# Mutating a nanobody against an Undibacterium DUF4936 protein

The target was a DUF4936 family protein from Undibacterium, or possibly one domain of it. The site was a largely helical surface with adjoining loops, and the binder was a 117-residue nanobody.

Target sequence: MDCYIYYKTTAEHESQVIACTKLLQQAVAETMGLQMRLQRRPEAGAGLLTWMEIYRDIPADFHSSLTKLINQHKLISLISGERHAEYFMDALVCA

Starting nanobody: DVQLVESGGGVVQPGGSLRLSCVASGYIDGIGSVGWYRQAPGKEREKVAHIYSGGRTKYADSAKGRFTISRDESKNTVYLQMNSLRPEDTAAYYCRAYDYSTLTTYWGQGTLVTVSS

Backbone model:
């Protein structure tokens, strides 16, 4: 099971988003043993950057654990609008 | 205000076994993960095994198949069962806890493991 989390921030906040997300990445690694990858669209649209947090092979407690971690981090204050989560599983199965 | 106390170290022959314990006390509500690390003289401290929130475990390559990390939730204790011990496992072993609520790491004082004939 993989989780993709996306949201927008103002382009002015790019450095702050990266700095805050590095702290969140460390907390996720320390708490859940997951390596979070952060990506963004290369260009802002209407002054907003779109960001993607990528989590692969998530544990059963992922949602509850991430919720606790994100509430402790400044990143939430930088988000314009909603923080969206989408969950995906492997569709190709071995016989 | 978290205290970690390791125990179970000692001297053992090659091929022997030891079980290390790490007991956590104090303000432990925010402890999300616990790991065992080791440091041989003149070397950097290295990760051996970790147990994470939800019970997922990870091991260093040198420990896989020989060591098992486990947790007793009722006693706030994490164990490291070390089997098939080798002279290169000789080191001081440290318990490390991560507190997600304060973003703080705590270390125990260590317990010495010596594997020699």
């Amino acid at each position: 099971m993989d989780c993709y989390i996306y949201y927008k921030t103002t382009a002015e906040h790019e450095s702050q988003v990266i700095a805050c997300t590095k702290l969140l990445q460390q907390a996720v690694a320390e708490t859940m043993g997951l390596q979070m990858r952060l990506q963004r669209r290369p260009e802002a649209g209407a002054g907003l950057l779109t960001w993607m947090e990528i989590y692969r092979d998530i544990p059963a407690d992922f949602h509850s654990s991430l919720t606790k971690l994100i509430n402790q981090h400044k990143l939430i204050s930088l988000i314009s609008g909603e923080r969206h989560a989408e969950y995906f599983m492997d569709a190709l199965v071995c016989a | 205000d978290v205290q970690l106390v390791e125990s179970g170290g000692g001297v053992v022959q090659p091929g022997g076994s030891l079980r290390l314990s790490c007991v956590a006390s104090g303000y432990i509500d925010g402890i999300g993960s616990v790991g065992w690390y080791r440091q041989a003289p003149g070397k950097e401290r290295e990760k051996v095994a970790h147990i994470y929130s939800g019970g997922r475990t990870k091991y260093a390559d040198s420990a896989k198949g020989r060591f098992t990390i486990s947790r007793d939730e009722s006693k706030n204790t994490v164990y490291l069962q070390m089997n098939s011990l080798r002279p290169e496992d000789t080191a001081a072993y440290y318990c490390r806890a991560y507190d997600y609520s304060t973003l703080t790491t705590y270390w125990g004082q260590g317990t010495l493991v010596t594997v020699s004939s």

Numbering runs sequentially along each chain, without an antibody scheme. On the target, the site comprised L23, Q26, A27, A29, E30, T31, M32, S65, K68 and L69 in helices, and G33, P59 and D61 in loops. Each round mutated the baseline, the best nanobody so far. All structures were predicted, and every effect on binding was computed from them rather than measured.

## Round 1: Y52V

Y52, in the binder's CDR2, lay against target residues E30, T31, M32 and G33. With valine there, predicted binding was weaker, and the mutation was dropped. No reliable pose emerged. A short, branched side chain probably could not cover the stretch that the flat ring had spanned.

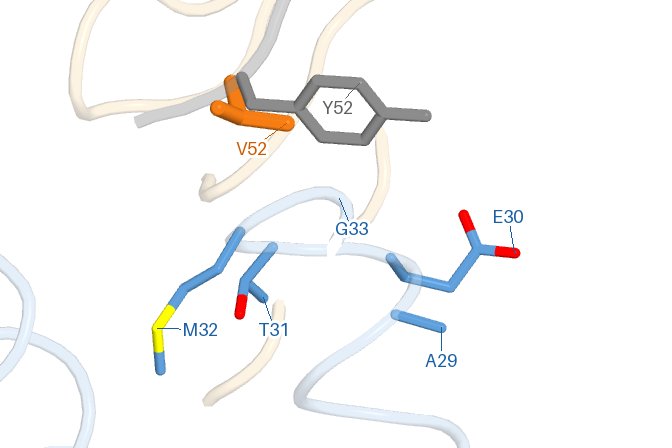
Y52V beside target A29 to G33, with the old side chain gray, the new one orange and target residues blue. Here and below, any dashes link polar atoms that lie close in one sampled model; a bond that most other predictions lack is treated as absent in the text.

## Round 2: S101R

S101, in CDR3, only grazed the target's Q72. The arginine variant ranked about the same, so the baseline stood. R101 made equally marginal contact with Q72, while binder L103 came away from target H73. The longer, charged side chain apparently found no useful partner.

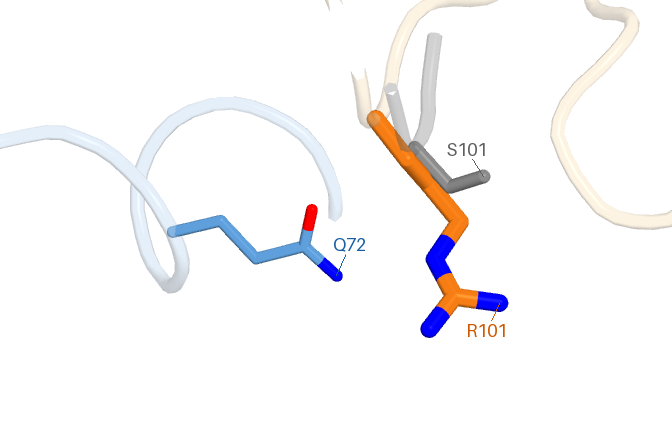
S101R near target Q72.

## Round 3: G32D, S53T, G55D and L103S

Binder G32, in CDR1, brushed target T31. In CDR2, S53 hydrogen-bonded to the T31 backbone and to D61, while G55 had no steady partner. L103, in CDR3, rested on target H73. Together the mutations gave a better predicted binder, which became the baseline.

Binder D32 now packed against T31 and formed a salt bridge with target K68. T53 kept the serine's hydrogen bonds and added packing on T31, as its extra methyl group would allow. D55 remained free, and S103 just reached target L23. Binder S33 engaged E30 and T31 more closely, while binder R56 and K58 lost their bonds to target D57 and G33, respectively. The new charge pair and closer packing were plausible contributors, but no mutation was tested alone.

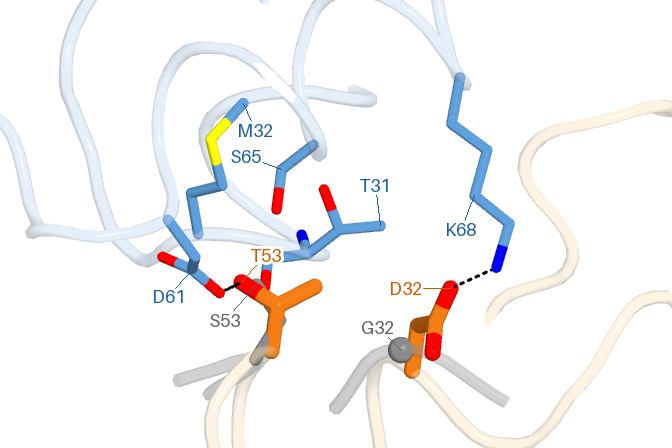
S53T and G32D with target T31, M32, D61, S65 and K68.

## Round 4: Y52F, R96H, Y98L and S103G

Three of these binder residues converged on target E30: Y52 covered E30 to G33, R96 formed a salt bridge with it, and Y98 lay across Q26, A27 and E30. S103 skimmed L23. The calculation strongly disfavored the combination, which had no dependable pose and was discarded. Losing a full positive charge and an aromatic ring around the same glutamate could explain this, though the effects could not be separated.

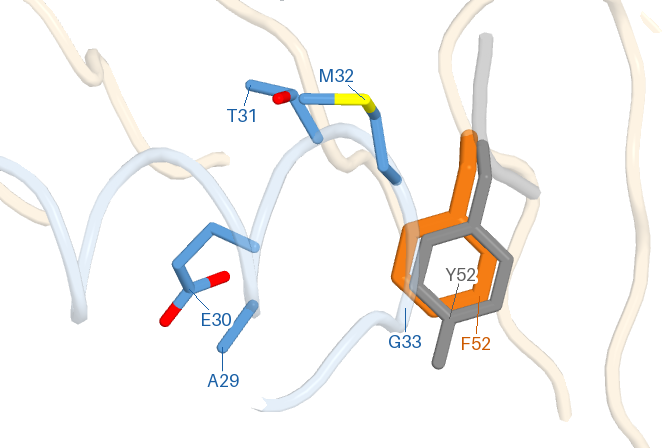
Y52F, laid onto the baseline pose, with target A29 to G33.

## Round 5: D29P and G54T

Binder D29, in CDR1, had no lasting target contact, whereas the backbone of G54 hydrogen-bonded to target D61. Predicted affinity decreased sharply, and neither mutation was kept. The nanobody could not be placed with confidence. Proline restricts the backbone and threonine adds branched bulk, so either might have distorted its loop.

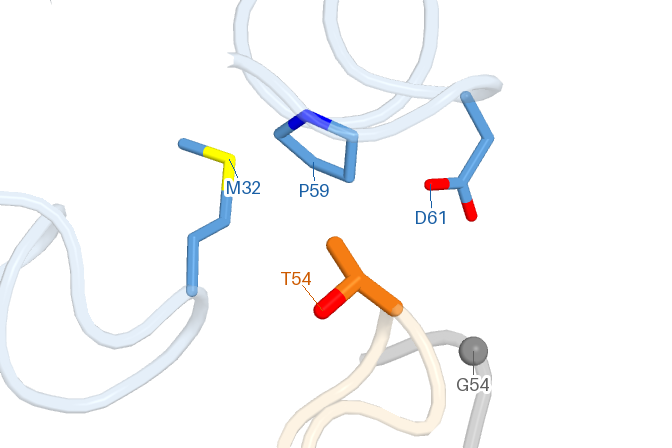
G54T near target M32, P59 and D61.

## Round 6: G54S

Serine alone replaced G54, the binder's backbone link to target D61. This variant ranked far worse, had no trustworthy pose and was set aside. Even a small side chain was therefore costly. The loop may have needed a conformation that glycine adopts easily, or there may have been no room beside D61.

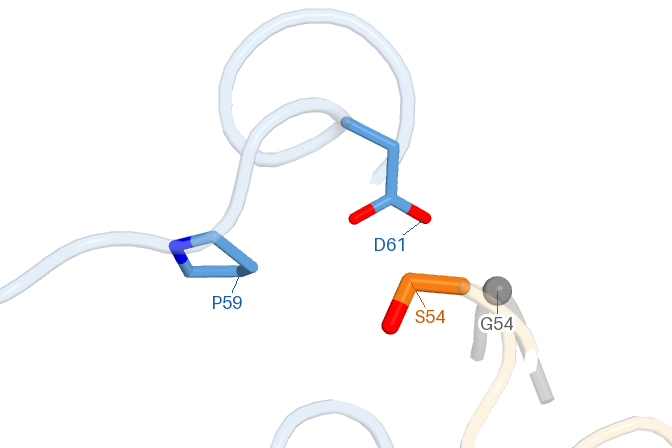
G54S near target P59 and D61.

## Round 7: Y52F and R56S

Binder Y52 covered target E30 to G33. R56 hydrogen-bonded to the target's M32 backbone, lay on P59 and paired with D61. Predicted binding was much weaker, and the baseline stayed. No convincing complex was obtained. Serine lacks arginine's reach and charge, an obvious suspect, but the missing tyrosine hydroxyl could also have mattered.

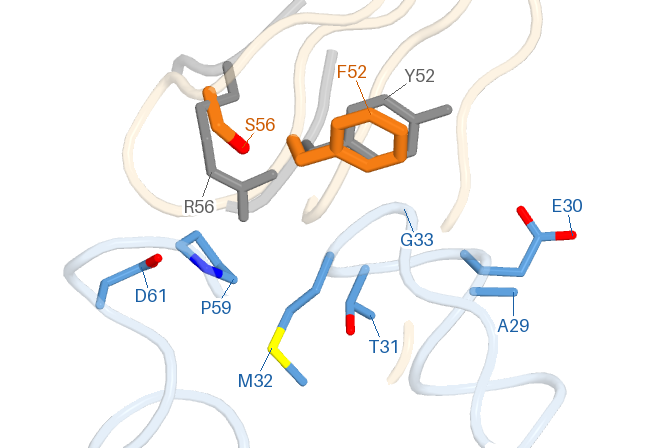
Y52F and R56S with target A29 to G33, P59 and D61.

## Round 8: S33R

Binder S33, in CDR1, packed against target E30 and T31 and hydrogen-bonded to both the backbone and side chain of E30. Arginine made a poorer predicted binder and was not retained. R33 kept only the T31 packing and formed no salt bridge with E30, while binder H50 lost its hydrogen bond to the E30 backbone. The position was probably too confined for a long side chain, despite the complementary charge.

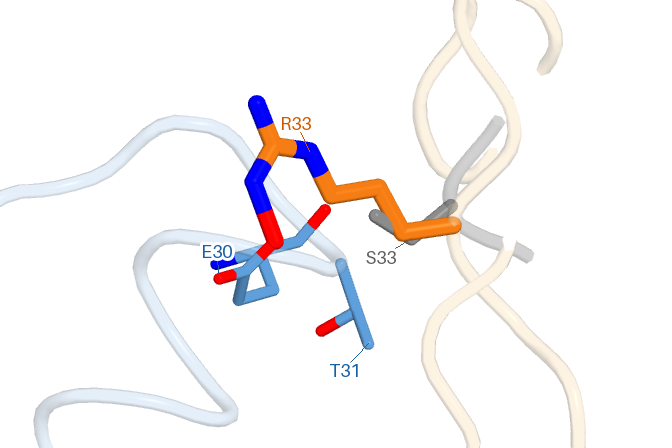
S33R beside target E30 and T31.

## Round 9: Y52I, R56I, Y98L and Y100I

Binder Y52 lay on target E30 to G33, R56 engaged M32, P59 and D61, Y98 covered Q26, A27 and E30, and Y100 met T31, K68 and L69. The aliphatic set ranked far worse and was abandoned. Its pose was unresolved. With three rings and a salt bridge removed at once, hydrophobicity alone seemed a poor substitute for shape and charge.

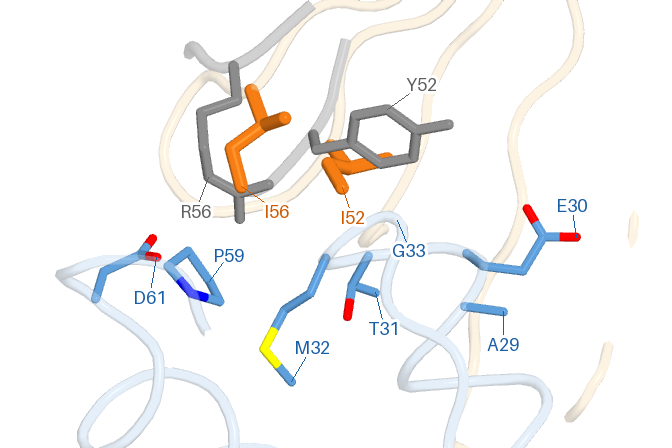
Y52I and R56I, laid onto the baseline pose, with target A29 to G33, P59 and D61.

## Round 10: Y98R

Y98, in CDR3, lay along the target helix at Q26, A27 and E30. Arginine caused a large decrease in predicted affinity, leaving the baseline unchanged. There was no reliable pose to inspect. Binder R96 already paired with E30, so a second cation probably offered little in exchange for the ring's broad packing surface.

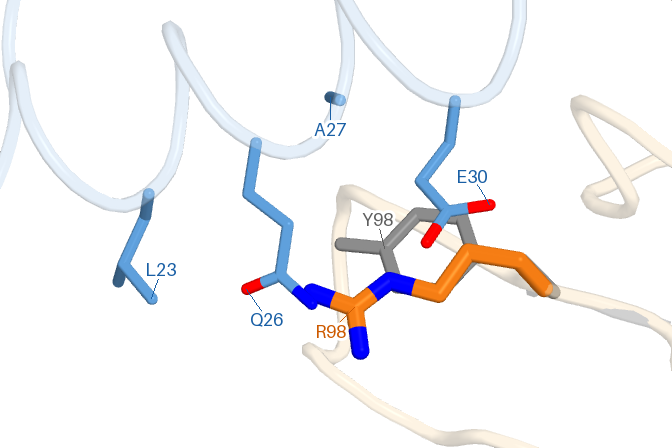
Y98R, laid onto the baseline pose, with target L23, Q26, A27 and E30.

## Round 11: Y100L

Binder Y100 reached across two target helices, touching T31 on one and K68 and L69 on the other. The calculation disfavored leucine, and tyrosine stayed. The variant's placement was uncertain, but leucine may have been too short to span that gap.

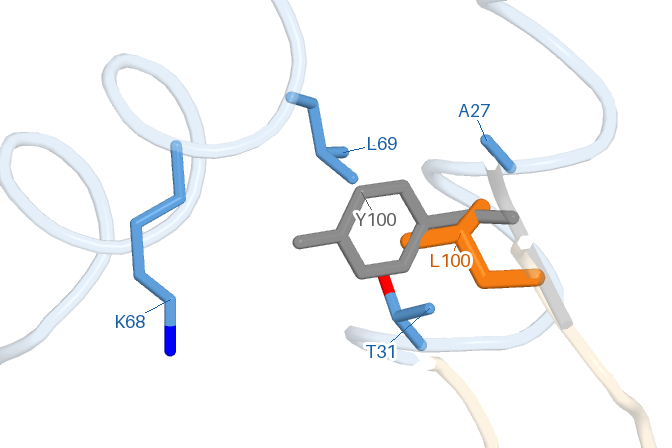
Y100L among target A27, T31, K68 and L69.

## Round 12: S33G and T105I

Binder S33 hydrogen-bonded to target E30 and packed against E30 and T31, while T105, in CDR3, had no consistent contact. Predicted binding was stronger, and both mutations were carried forward.

The new glycine only brushed E30 and T31, and I105 only grazed target Q26, so direct contacts did not explain the gain. Relief of crowding at binder position 33 would fit the earlier arginine result, but the isoleucine could equally have contributed.

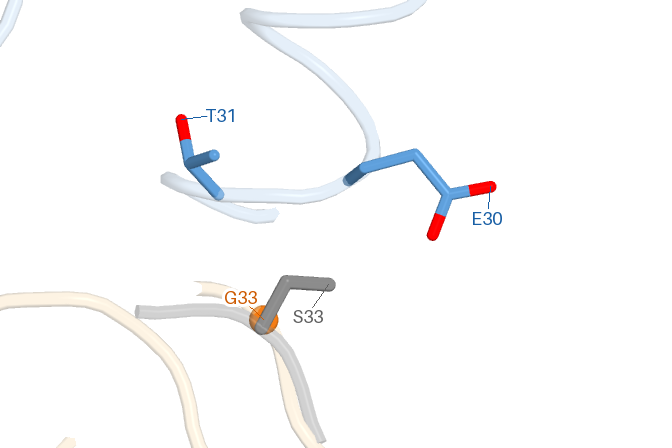
S33G beside target E30 and T31.

## Round 13: R96D, Y98R, Y100W and I105T

In this baseline, binder R96 paired with target E30, Y98 covered Q26, A27, E30 and T31, Y100 met T31 and L69, and I105 lightly touched Q26. The result was a much poorer predicted binder, without a credible pose, and was discarded. Aspartate would be expected to repel E30, and Y98R had already been costly alone. Tryptophan could not be judged in that company.

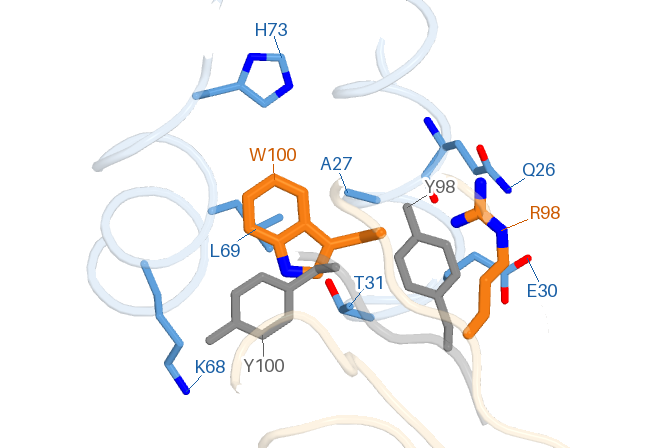
Y98R and Y100W, laid onto the baseline pose, with target Q26, A27, E30, T31, K68, L69 and H73.

## Round 14: S101R

S101R was tried again, now in a baseline where the serine had no steady target contact. Predicted affinity increased, and this variant became the baseline. R101 had no steady partner either, although binder K58 regained its hydrogen bond to the target's G33 backbone. Any benefit was presumably indirect and, given round 2, dependent on the surrounding sequence.

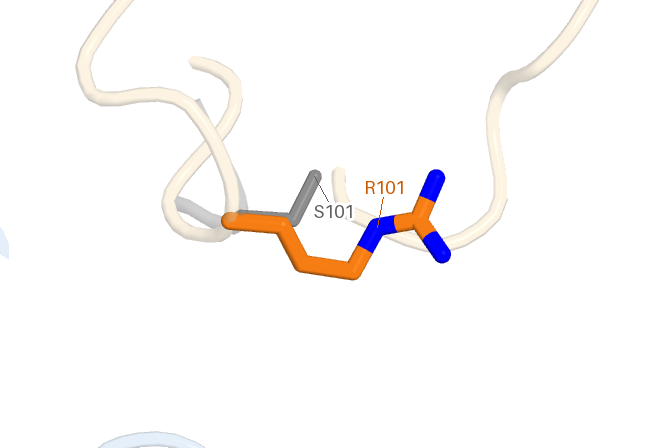
S101R, with no target residue close enough to be drawn.

## Round 15: R56Q and Y100R

Binder R56 engaged target M32, P59 and D61, and Y100 packed against T31, K68 and L69. Predicted binding became far weaker, so both original residues stayed.

Q56 retained only P59, and R100 only L69. Binder D32 lost its salt bridge to K68, H50 its bond to E30, and Y98 its contact with Q26. New contacts from binder T53 to target S65 and from Y98 to T31 did not compensate. Losing two salt bridges and placing a cation near K68 were likely costs, though neither mutation was isolated.

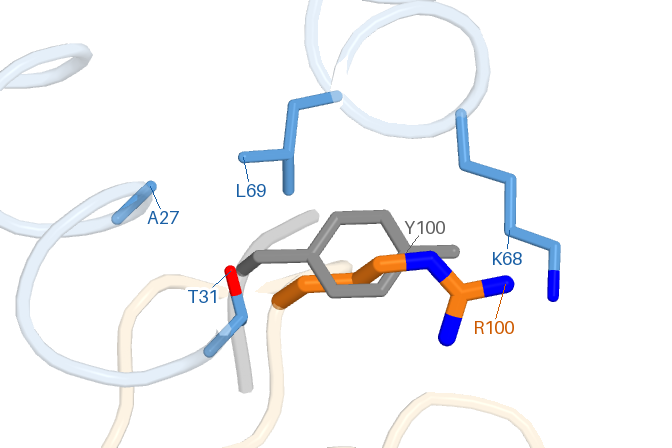
Y100R among target A27, T31, K68 and L69.

## Round 16: H50I

H50, in CDR2, hydrogen-bonded to the backbone of target E30. Isoleucine was heavily disfavored by the calculation and was dropped. I50 made no steady contact, binder T53 and G54 both lost their bonds to target D61, and T53 lost its T31 packing, although Y98 gained some. The histidine's polar contact may have helped position the whole loop.

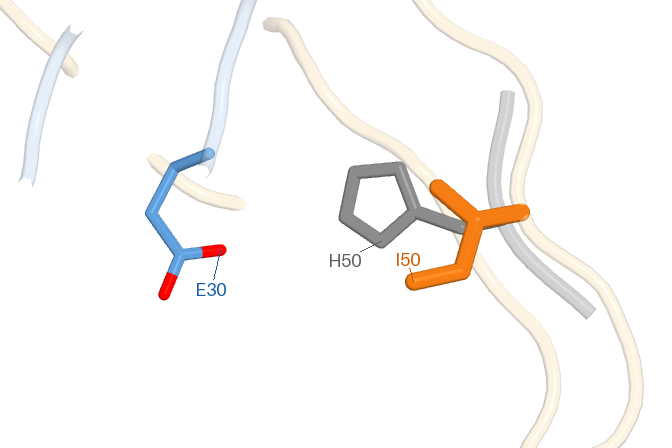
H50I near target E30.

## Round 17: Y98L

Binder Y98 rested on target Q26, A27 and E30. Leucine alone ranked worse and was not adopted. L98 kept Q26 and E30 but lost A27. Binder Y100 picked up A27 and S103 hydrogen-bonded to Q26, but D32 and Y100 came off T31, and K58 released target G33. Leucine seemed to replace the ring only partly, though better than arginine had in an earlier baseline.

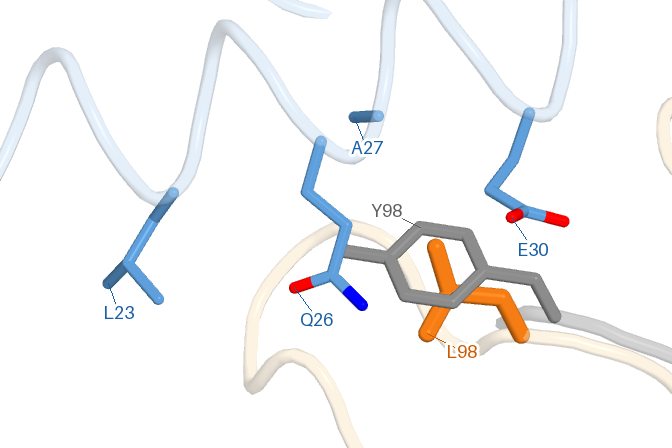
Y98L with target L23, Q26, A27 and E30.

## Round 18: G54D

Binder G54 still hydrogen-bonded to target D61 through its backbone. With aspartate, predicted affinity decreased greatly, and glycine stayed. D54 brought a negative charge close to D61. Binder R56 lost both P59 and its D61 salt bridge, and K58 lost its bond to target G33. Repulsion probably compounded a more basic intolerance of side chains, since neutral serine had also been very costly.

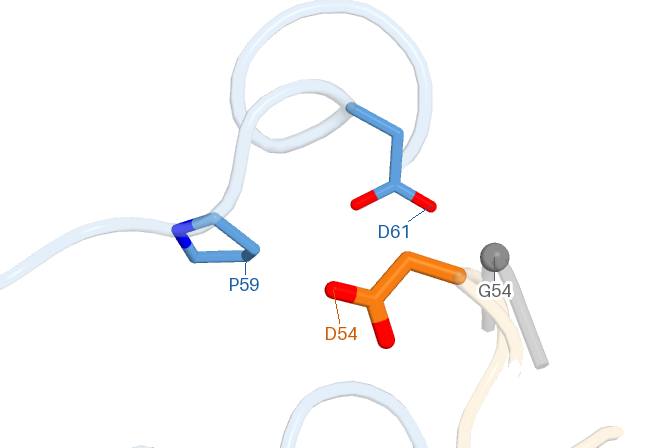
G54D near target P59 and D61.

## What this target wants from a binder

The best design came from round 14 and carried G32D, S33G, S53T, G55D, S101R, L103S and T105I. It ranked far better than the start, with a moderately confident predicted interface.

Final nanobody: DVQLVESGGGVVQPGGSLRLSCVASGYIDGIDGVGWYRQAPGKEREKVAHIYTGDRTKYADSAKGRFTISRDESKNTVYLQMNSLRPEDTAAYYCRAYDYRTSTIYWGQGTLVTVSS

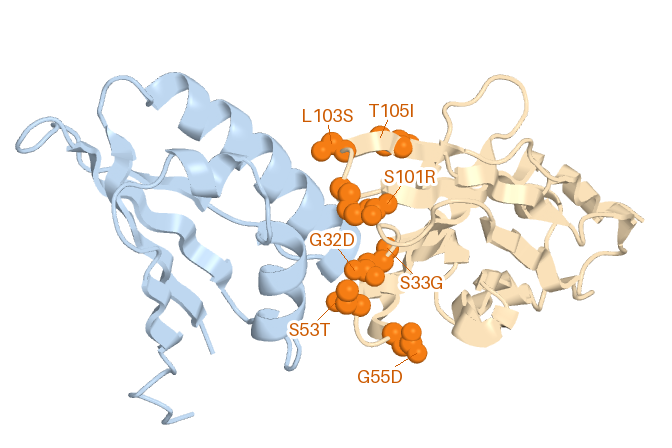
The final complex, with the target pale blue, the binder pale orange and side chains differing from the start as orange spheres.

The predictions favored a binder gathered around target E30 to G33, with tyrosines at binder positions 52, 98 and 100 covering that stretch and the neighboring helical surface. In CDR2, they favored H50 bonding to the E30 backbone, T53 engaging T31 and D61, and glycine at 54 presenting its backbone to D61. Binder K58 added a bond to the target's G33 backbone.

The favored design also held three charge pairs: binder R96 with target E30, R56 with D61, and D32 with K68. These positions, like 53, were changed only in combinations, so their individual worth remained an inference. Binder position 33 appeared to suit a small residue, while the value of R101 depended on context.

The calculations argued against replacing the tyrosines with aliphatic residues, putting arginine at 33 or 98, exchanging H50 for a nonpolar residue, or adding a side chain at 54, whether neutral or acidic.